Mutating a nanobody against the aspartate carbamoyltransferase regulatory chain

The surface this nanobody covers combines helices bearing leucine and methionine, a short stretch of strand and several loops carrying lysines and arginines. It belongs to the aspartate carbamoyltransferase regulatory chain. Every binding outcome here is computed from the interface of a predicted structure, and nothing is measured.

Target sequence: MLTVDEILNGVVIDHITAGTGLGLYHMMELEKLHDASVALLQNVRSQKSGKKDIIKIEGDVSKLNFDILGYLDPKITITVIENGHIVNKIRPKQPQRLVNVIKCTNPRCVTSIEEGCDHIFTLTPSGRYRCVYCEQEFRVKP

Starting nanobody: DVQLQASGGGSVQAGGSLRLSCVASQNIGAFFEMGWYRQVPGSQRERVALIILAVTGYAGSVEGRFTISRDNAKNSIYLQMNNLKPEDSAVYYCRAYTGQEYWGQGTQVTVSS

Computed backbone of the complex, before any changes:
């Protein structure tokens, strides 16, 4: 039996695709949350998908940006807990813009020519992400 | 220190299939980005396929023909290449990233018409 203490104040990032939770931990730089307790649970049983990963964070999460999760794993839910009670459940929406999440690889793009440019993609109506400079598209498939 | 070892290249006639493998020396679950790149002599290395956590992406020239996948238990990512064309001939490299970038040795793919 795999158990972790209940969270009093923080968040639970739930329904993470099994096997991707550690990568998400690093992408969100959770190792740098010095004043928070973070637990990663891998391969936890899920009624919906058979298996999932879970991240529990006890402490201040105000510096975290959860918006990219709607792009990276649309099944993820975020449960916000205050004083031991669920006060909100959030399903992150697919973001309208991605900044430095993916890189444009078009050698003619200004981001390939100029040092220090941000790699910015905007969401199109078809669900693809388009580079704001050269308009190349990157297709997303879960 | 992370090492990536790519294999599975070879010669095949147009329309054929190959499966590339890339084995990591440590837990690939720690990487949030992995992918396959290819290079023809005299050209820049181009991205072919990408996994970011639960999301995959492909270059337009291979979409529908190539499939990237991962197997955390075997510390491996794969590239299934179907309906190969002569223009797919290149050296293929695997890449992994988790704040630091790692590259595998190349594996040659040659597609004859």
């Amino acid at each position: 039996m795999l158990t972790v203490d209940e969270i009093l104040n923080g968040v639970v990032i739930d329904h993470i695709t099994a096997g991707t939770g550690l990568g998400l931990y690093h992408m969100m730089e959770l190792e740098k949350l010095h004043d928070a307790s973070v637990a990663l649970l891998q391969n936890v049983r899920s009624q919906k998908s058979g298996k999932k990963d879970i991240i529990k964070i006890e402490g201040d999460v105000s510096k975290l940006n959860f918006d990219i999760l709607g792009y990276l794993d649309p099944k993820i839910t975020i449960t916000v807990i205050e004083n031991g009670h669920i006060v909100n459940k959030i399903r992150p929406k697919q973001p309208q813009r991605l900044v430095n999440v993916i890189k444009c690889t078009n050698p003619r793009c200004v981001t390939s020519i100029e040092e220090g440019c941000d790699h910015i993609f905007t969401l199109t109506p078809s669900g693809r992400y388009r580079c704001v400079y050269c308009e190349q598209e990157f297709r997303v498939k879960p | 220190d992370v090492q990536l070892q790519a294999s599975g290249g070879g010669s095949v006639q147009a329309g054929g299939s190959l499966r590339l493998s890339c084995v990591a020396s440590q837990n690939i679950g720690a990487f949030f980005e992995m992918g396959w790149y290819r290079q023809v002599p005299g050209s820049q290395r181009e991205r072919v396929a990408l996994i970011i956590l639960a999301v995959t992406g492909y270059a337009g020239s291979v979409e529908g023909r190539f499939t990237i996948s991962r197997d955390n238990a075997k510390n491996s990512i794969y590239l299934q290449m179907n309906n190969l064309k002569p223009e797919d001939s290149a050296v293929y490299y695997c890449r992994a990233y988790t704040g630091q970038e790692y590259w595998g040795q190349g594996t040659q793919v040659t597609v004859s018409s």

Numbering runs sequentially along each chain, without an antibody scheme. Each step mutates the parent sequence, meaning the best design so far.

What happens with A30→Y/A54→H, in the nanobody's CDR1 and CDR2 loops? The variant is a much poorer predicted binder and is set aside. In the parent sequence, A30 rests against target L22, and A54 against target T17 and D73. The variant cannot be placed reliably on the target. The rings may be too large for these sites, but either mutation could be responsible.

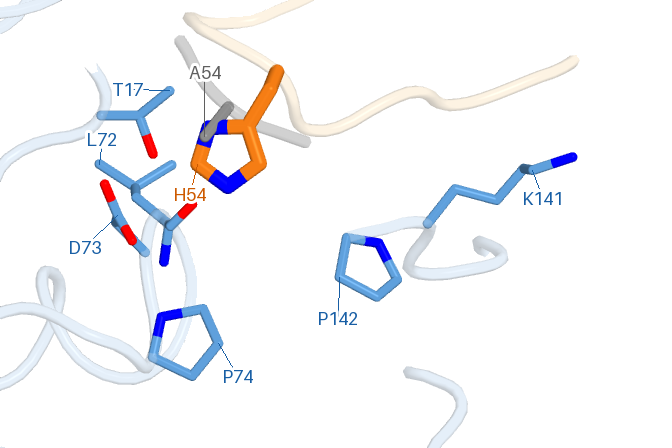
A54→H near target T17, D73 and P142, with the old side chain gray, the new one orange and target residues blue. Here and below, any dashes link polar atoms that lie close in one sampled model; the text goes by what most predictions agree on, which may be fewer bonds.

How does V55→G in CDR2 fare? The modelled interaction gets stronger, and this becomes the parent sequence. Valine lies against target Y71, L72 and V140, whereas glycine forms a backbone-to-backbone hydrogen bond with L72. Nearby, binder L53 trades target T20 for M27. Removing the branched side chain plausibly lets the main chain come closer.

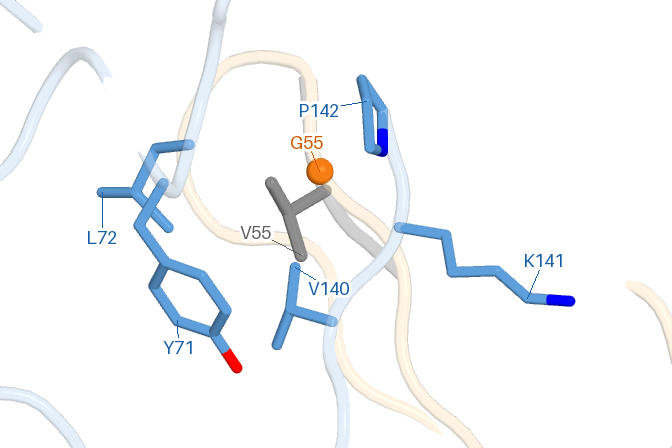
V55→G beside target Y71, L72 and V140.

What is the effect of F32→G/A54→Q? The pair is predicted to be strongly deleterious and is dropped. In CDR1, F32 covers the helical target residues G23, H26 and M27, while A54 still sits by target T17 and D73. No dependable bound arrangement emerges for the variant. Losing the aromatic ring, lengthening the side chain at 54, or both could account for this.

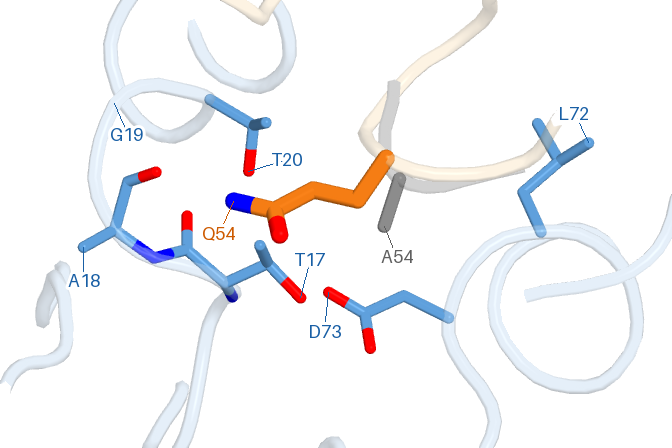
A54→Q near target T17, L72 and D73, with the variant overlaid on the parent's pose.

What does F32→Y/G55→A do? It is predicted to be beneficial, and both mutations are carried forward. Tyrosine covers the same target residues as phenylalanine: G23, H26 and M27. A55 gives up glycine's hydrogen bond but touches target L72 and V140, so a methyl group may restore nonpolar contact without valine's bulk. This step alone cannot divide the credit.

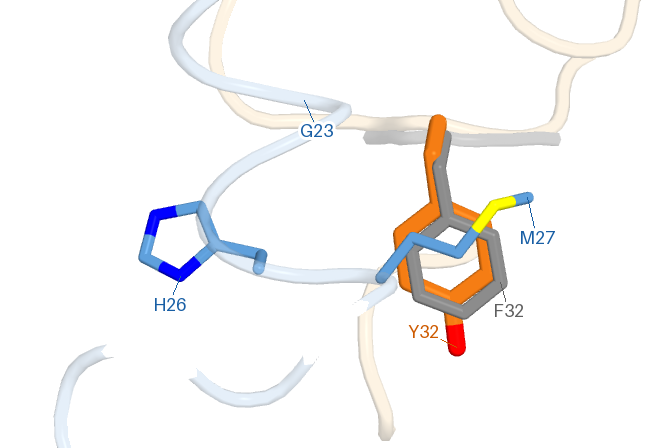
F32→Y against target G23, H26 and M27.

And Y32→H/A54→K? This variant is expected to be a far weaker binder, so the parent sequence stands. Before mutation, Y32 lies over target G23, H26 and M27, and A54 meets target T17 and D73. Afterward, the complex is too uncertain for contacts to be read. Histidine offers a smaller, more polar ring, and lysine may be too long for its site despite the nearby negative charge of D73.

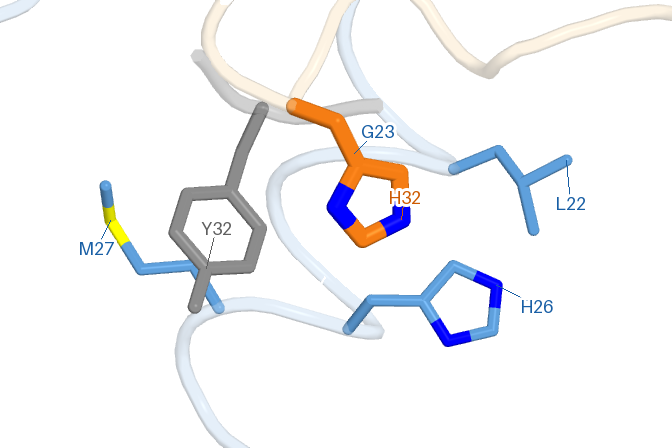
Y32→H by target G23, H26 and M27, with the variant superimposed on the parent's pose.

What comes of Y32→F by itself? It is predicted to be neutral, and the parent sequence keeps tyrosine. Both rings contact target G23, H26 and M27, so the hydroxyl appears to add little. This also suggests that G55→A supplies the gain seen with F32→Y/G55→A.

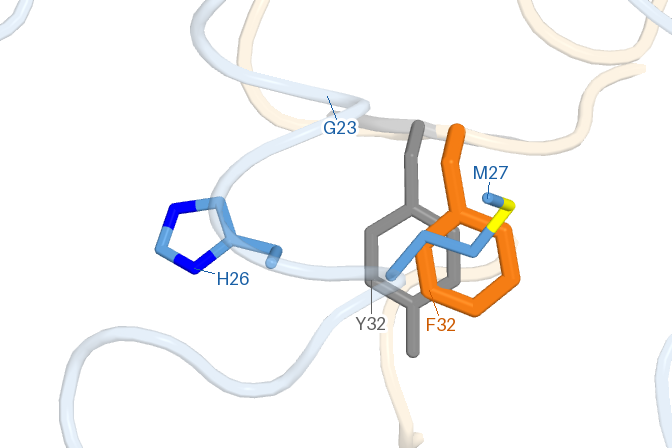
Y32→F alongside target G23, H26 and M27.

How does the design respond to G29→T/Y58→R? The modelled interaction gets much weaker, and neither mutation is kept. G29 in CDR1 makes a main-chain hydrogen bond with target G23, while Y58 in CDR2 only grazes target F138 and R139. The variant has no trustworthy position on the target. Threonine might obstruct the close backbone approach that glycine allows, or arginine might be repelled by R139, but the two effects are not separated.

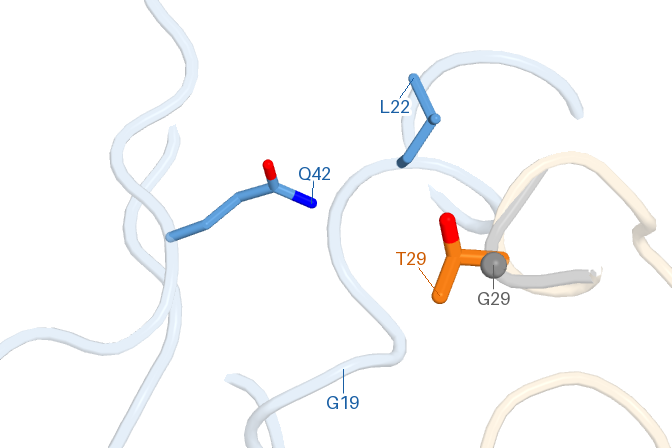
G29→T near target G19, L22 and Q42, with the variant overlaid on the parent's pose.

What about A54→F/G57→I, both in CDR2? The result is a much poorer predicted binder and is discarded. F54 keeps alanine's contacts with target T17 and D73 and adds P142. Where G57 skims target F138, R139 and V140, isoleucine presses against I102, F138 and V140. However, binder R47 and L50 lose target F138, and binder A55 loses V140. The added bulk seems to displace existing contacts, at a cost that a new hydrogen bond and salt bridge elsewhere do not repay.

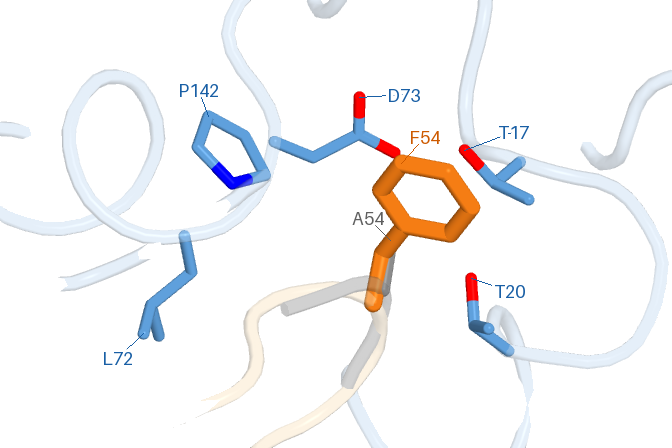
A54→F among target T17, D73 and P142.

How does A55→N turn out? It is predicted to be strongly deleterious, and alanine stays. Alanine touches target L72 and V140. Asparagine retains V140 and hydrogen-bonds to the backbone of target Y71, but loses L72. Burying an amide means stripping away its water, which may cost more than the new bond returns. Together with the valine and glycine results, this points to a site suited to very small residues.

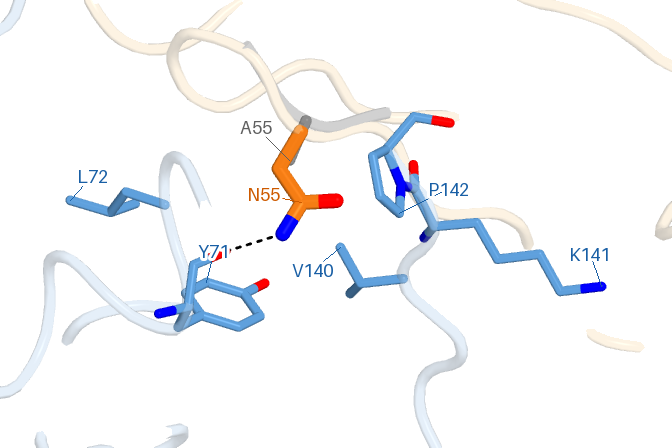
A55→N next to target Y71, L72 and V140.

What follows from L53→A in CDR2? The modelled interaction gets far weaker, so leucine is retained. L53 nestles among target G23, L24, M27 and L72, bridging two helical segments, and with alanine there the nanobody finds no convincing placement. This single mutation shows that the prediction depends heavily on leucine, probably because a methyl group cannot fill the hydrophobic hollow.

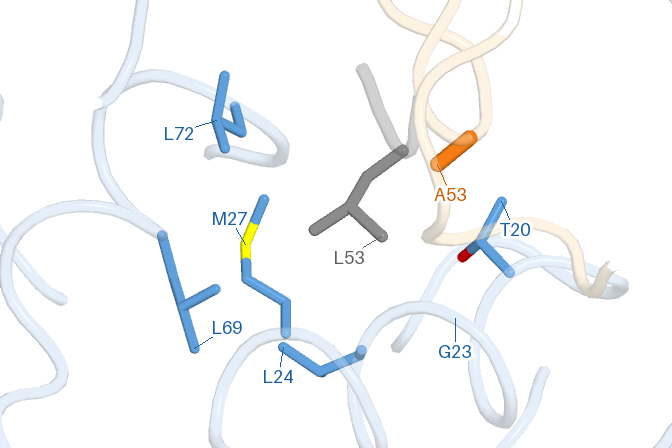
L53→A amid target G23, L24, M27 and L72, with the variant superimposed on the parent's pose.

Where does I52→V/G57→P lead? The variant is expected to be a weaker binder and is not adopted. In CDR2, valine keeps isoleucine's contact with target L72, and proline leans on target F138, which glycine only brushes. Binder A54 and A55 gain backbone hydrogen bonds with L72, but R47 and L50 again lose target F138, and A55 loses V140. The same losses accompany isoleucine at 57, hinting that a side chain there shifts the loop, although neither step isolates that position.

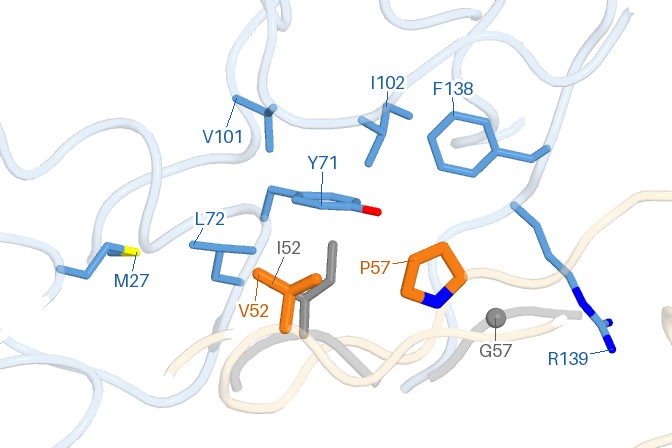
G57→P and I52→V near target L72, I102 and F138.

What does Y58→V bring? Predicted binding is essentially unchanged, and the parent sequence stays as it is. Tyrosine makes only glancing contact with target F138 and R139, and valine makes no consistent contact, so the ring appears dispensable. Binder R95 also ceases to sit near the like charge of target K103, with no evident net benefit.

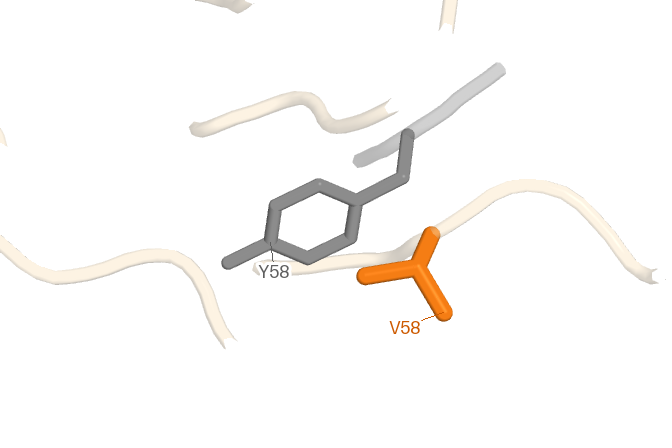
Y58→V, with no target residue near enough to be drawn.

How about Y32→L/R95→Q? The pair is predicted to be deleterious and is left behind. Tyrosine spans target G23, H26 and M27, whereas leucine reaches only M27. In CDR3, glutamine removes a positive charge near target K103 but forms no lasting contact of its own. Binder L50 and L53 pick up target V140 and T20, respectively. Reduced coverage of the helix is a plausible cause of the decline, though R95→Q may contribute.

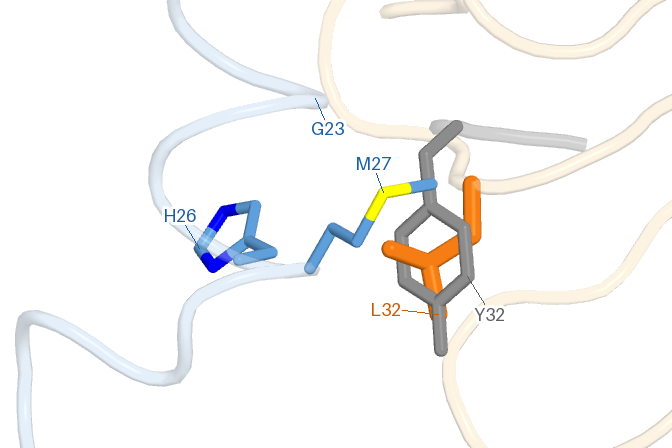
Y32→L facing target G23, H26 and M27.

What is the outcome of A30→Q/L53→T? It gives a much poorer predicted binder, and the parent sequence is unchanged. Glutamine rests on target L22 as alanine does. Threonine, however, hardly reaches target T20 and L72, where leucine fits against G23, L24, M27 and L72. Binder A55 loses target V140 while gaining a backbone hydrogen bond with L72, and binder E63 gains a salt bridge with target K141. Given the L53→A result, the short, polar residue at 53 is the likelier cause.

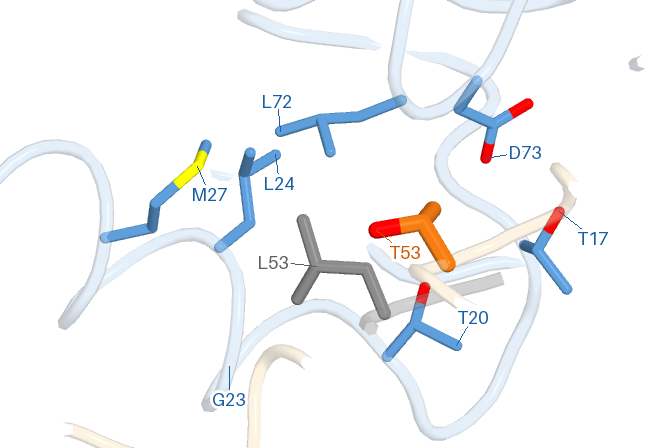
L53→T among target T20, L24, M27 and L72.

What happens with Y32→F/Y97→R? The modelled interaction gets stronger, and both mutations are kept. Phenylalanine preserves the contacts with target G23, H26 and M27. In CDR3, Y97 has no persistent contact, but arginine hydrogen-bonds to the backbone of target V101 and lies along K103, despite their shared positive charge. Binder E33, Q44 and L50 gain contacts with target I102, R108 and V140, respectively. Meanwhile, binder R47 loses its hydrogen bond to target K103 and its contact with T105, and binder A54 loses D73. Since Y32→F alone is neutral on this parent sequence, Y97→R most likely provides the gain, perhaps because its long side chain can reach a backbone carbonyl.

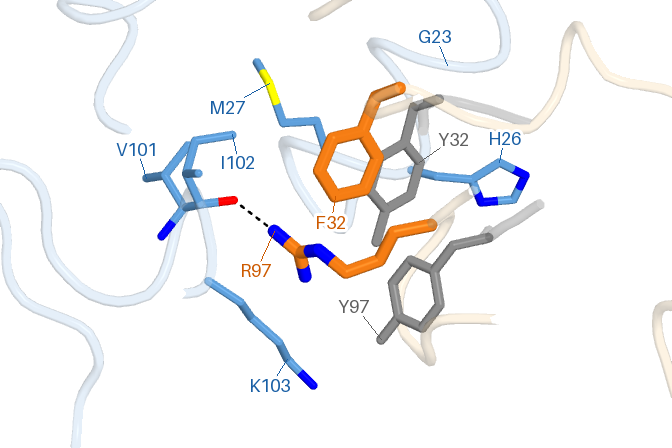
Y32→F near target G23, H26 and M27, and Y97→R near target V101, I102 and K103.

This last variant is the best design overall. It differs from the start by V55→A/Y97→R, has a confidently modelled interface and is expected to be a far stronger binder than the starting nanobody.

Final nanobody: DVQLQASGGGSVQAGGSLRLSCVASQNIGAFFEMGWYRQVPGSQRERVALIILAATGYAGSVEGRFTISRDNAKNSIYLQMNNLKPEDSAVYYCRARTGQEYWGQGTQVTVSS

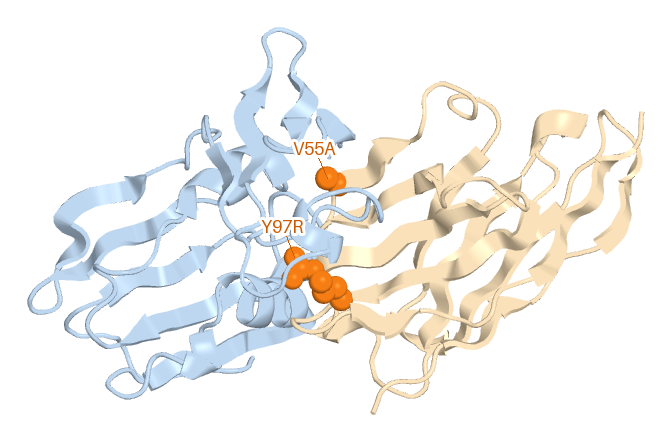
The whole final complex, with the target pale blue, the binder pale orange and the side chains that differ from the start as orange spheres.

The predictions favor a binder that covers the target's helices with hydrophobic side chains. Binder position 53 does best with leucine, set among target L24, M27 and L72, and position 32 with phenylalanine or tyrosine across target G23, H26 and M27. Position 55 calls for a very small residue, preferably alanine, between target L72 and V140. Arginine at 97 extends the interface to the target loop around V101 and K103, while position 58 accepts valine as readily as tyrosine.

The predictions disfavor shortening binder L53 or placing valine or asparagine at 55. They also lean toward keeping binder G29, A30, A54 and G57 small, since every variant that enlarges one is a poorer predicted binder, although those mutations always come paired with another. New contacts or hydrogen bonds are not enough in these models when they come at the expense of the existing nonpolar fit.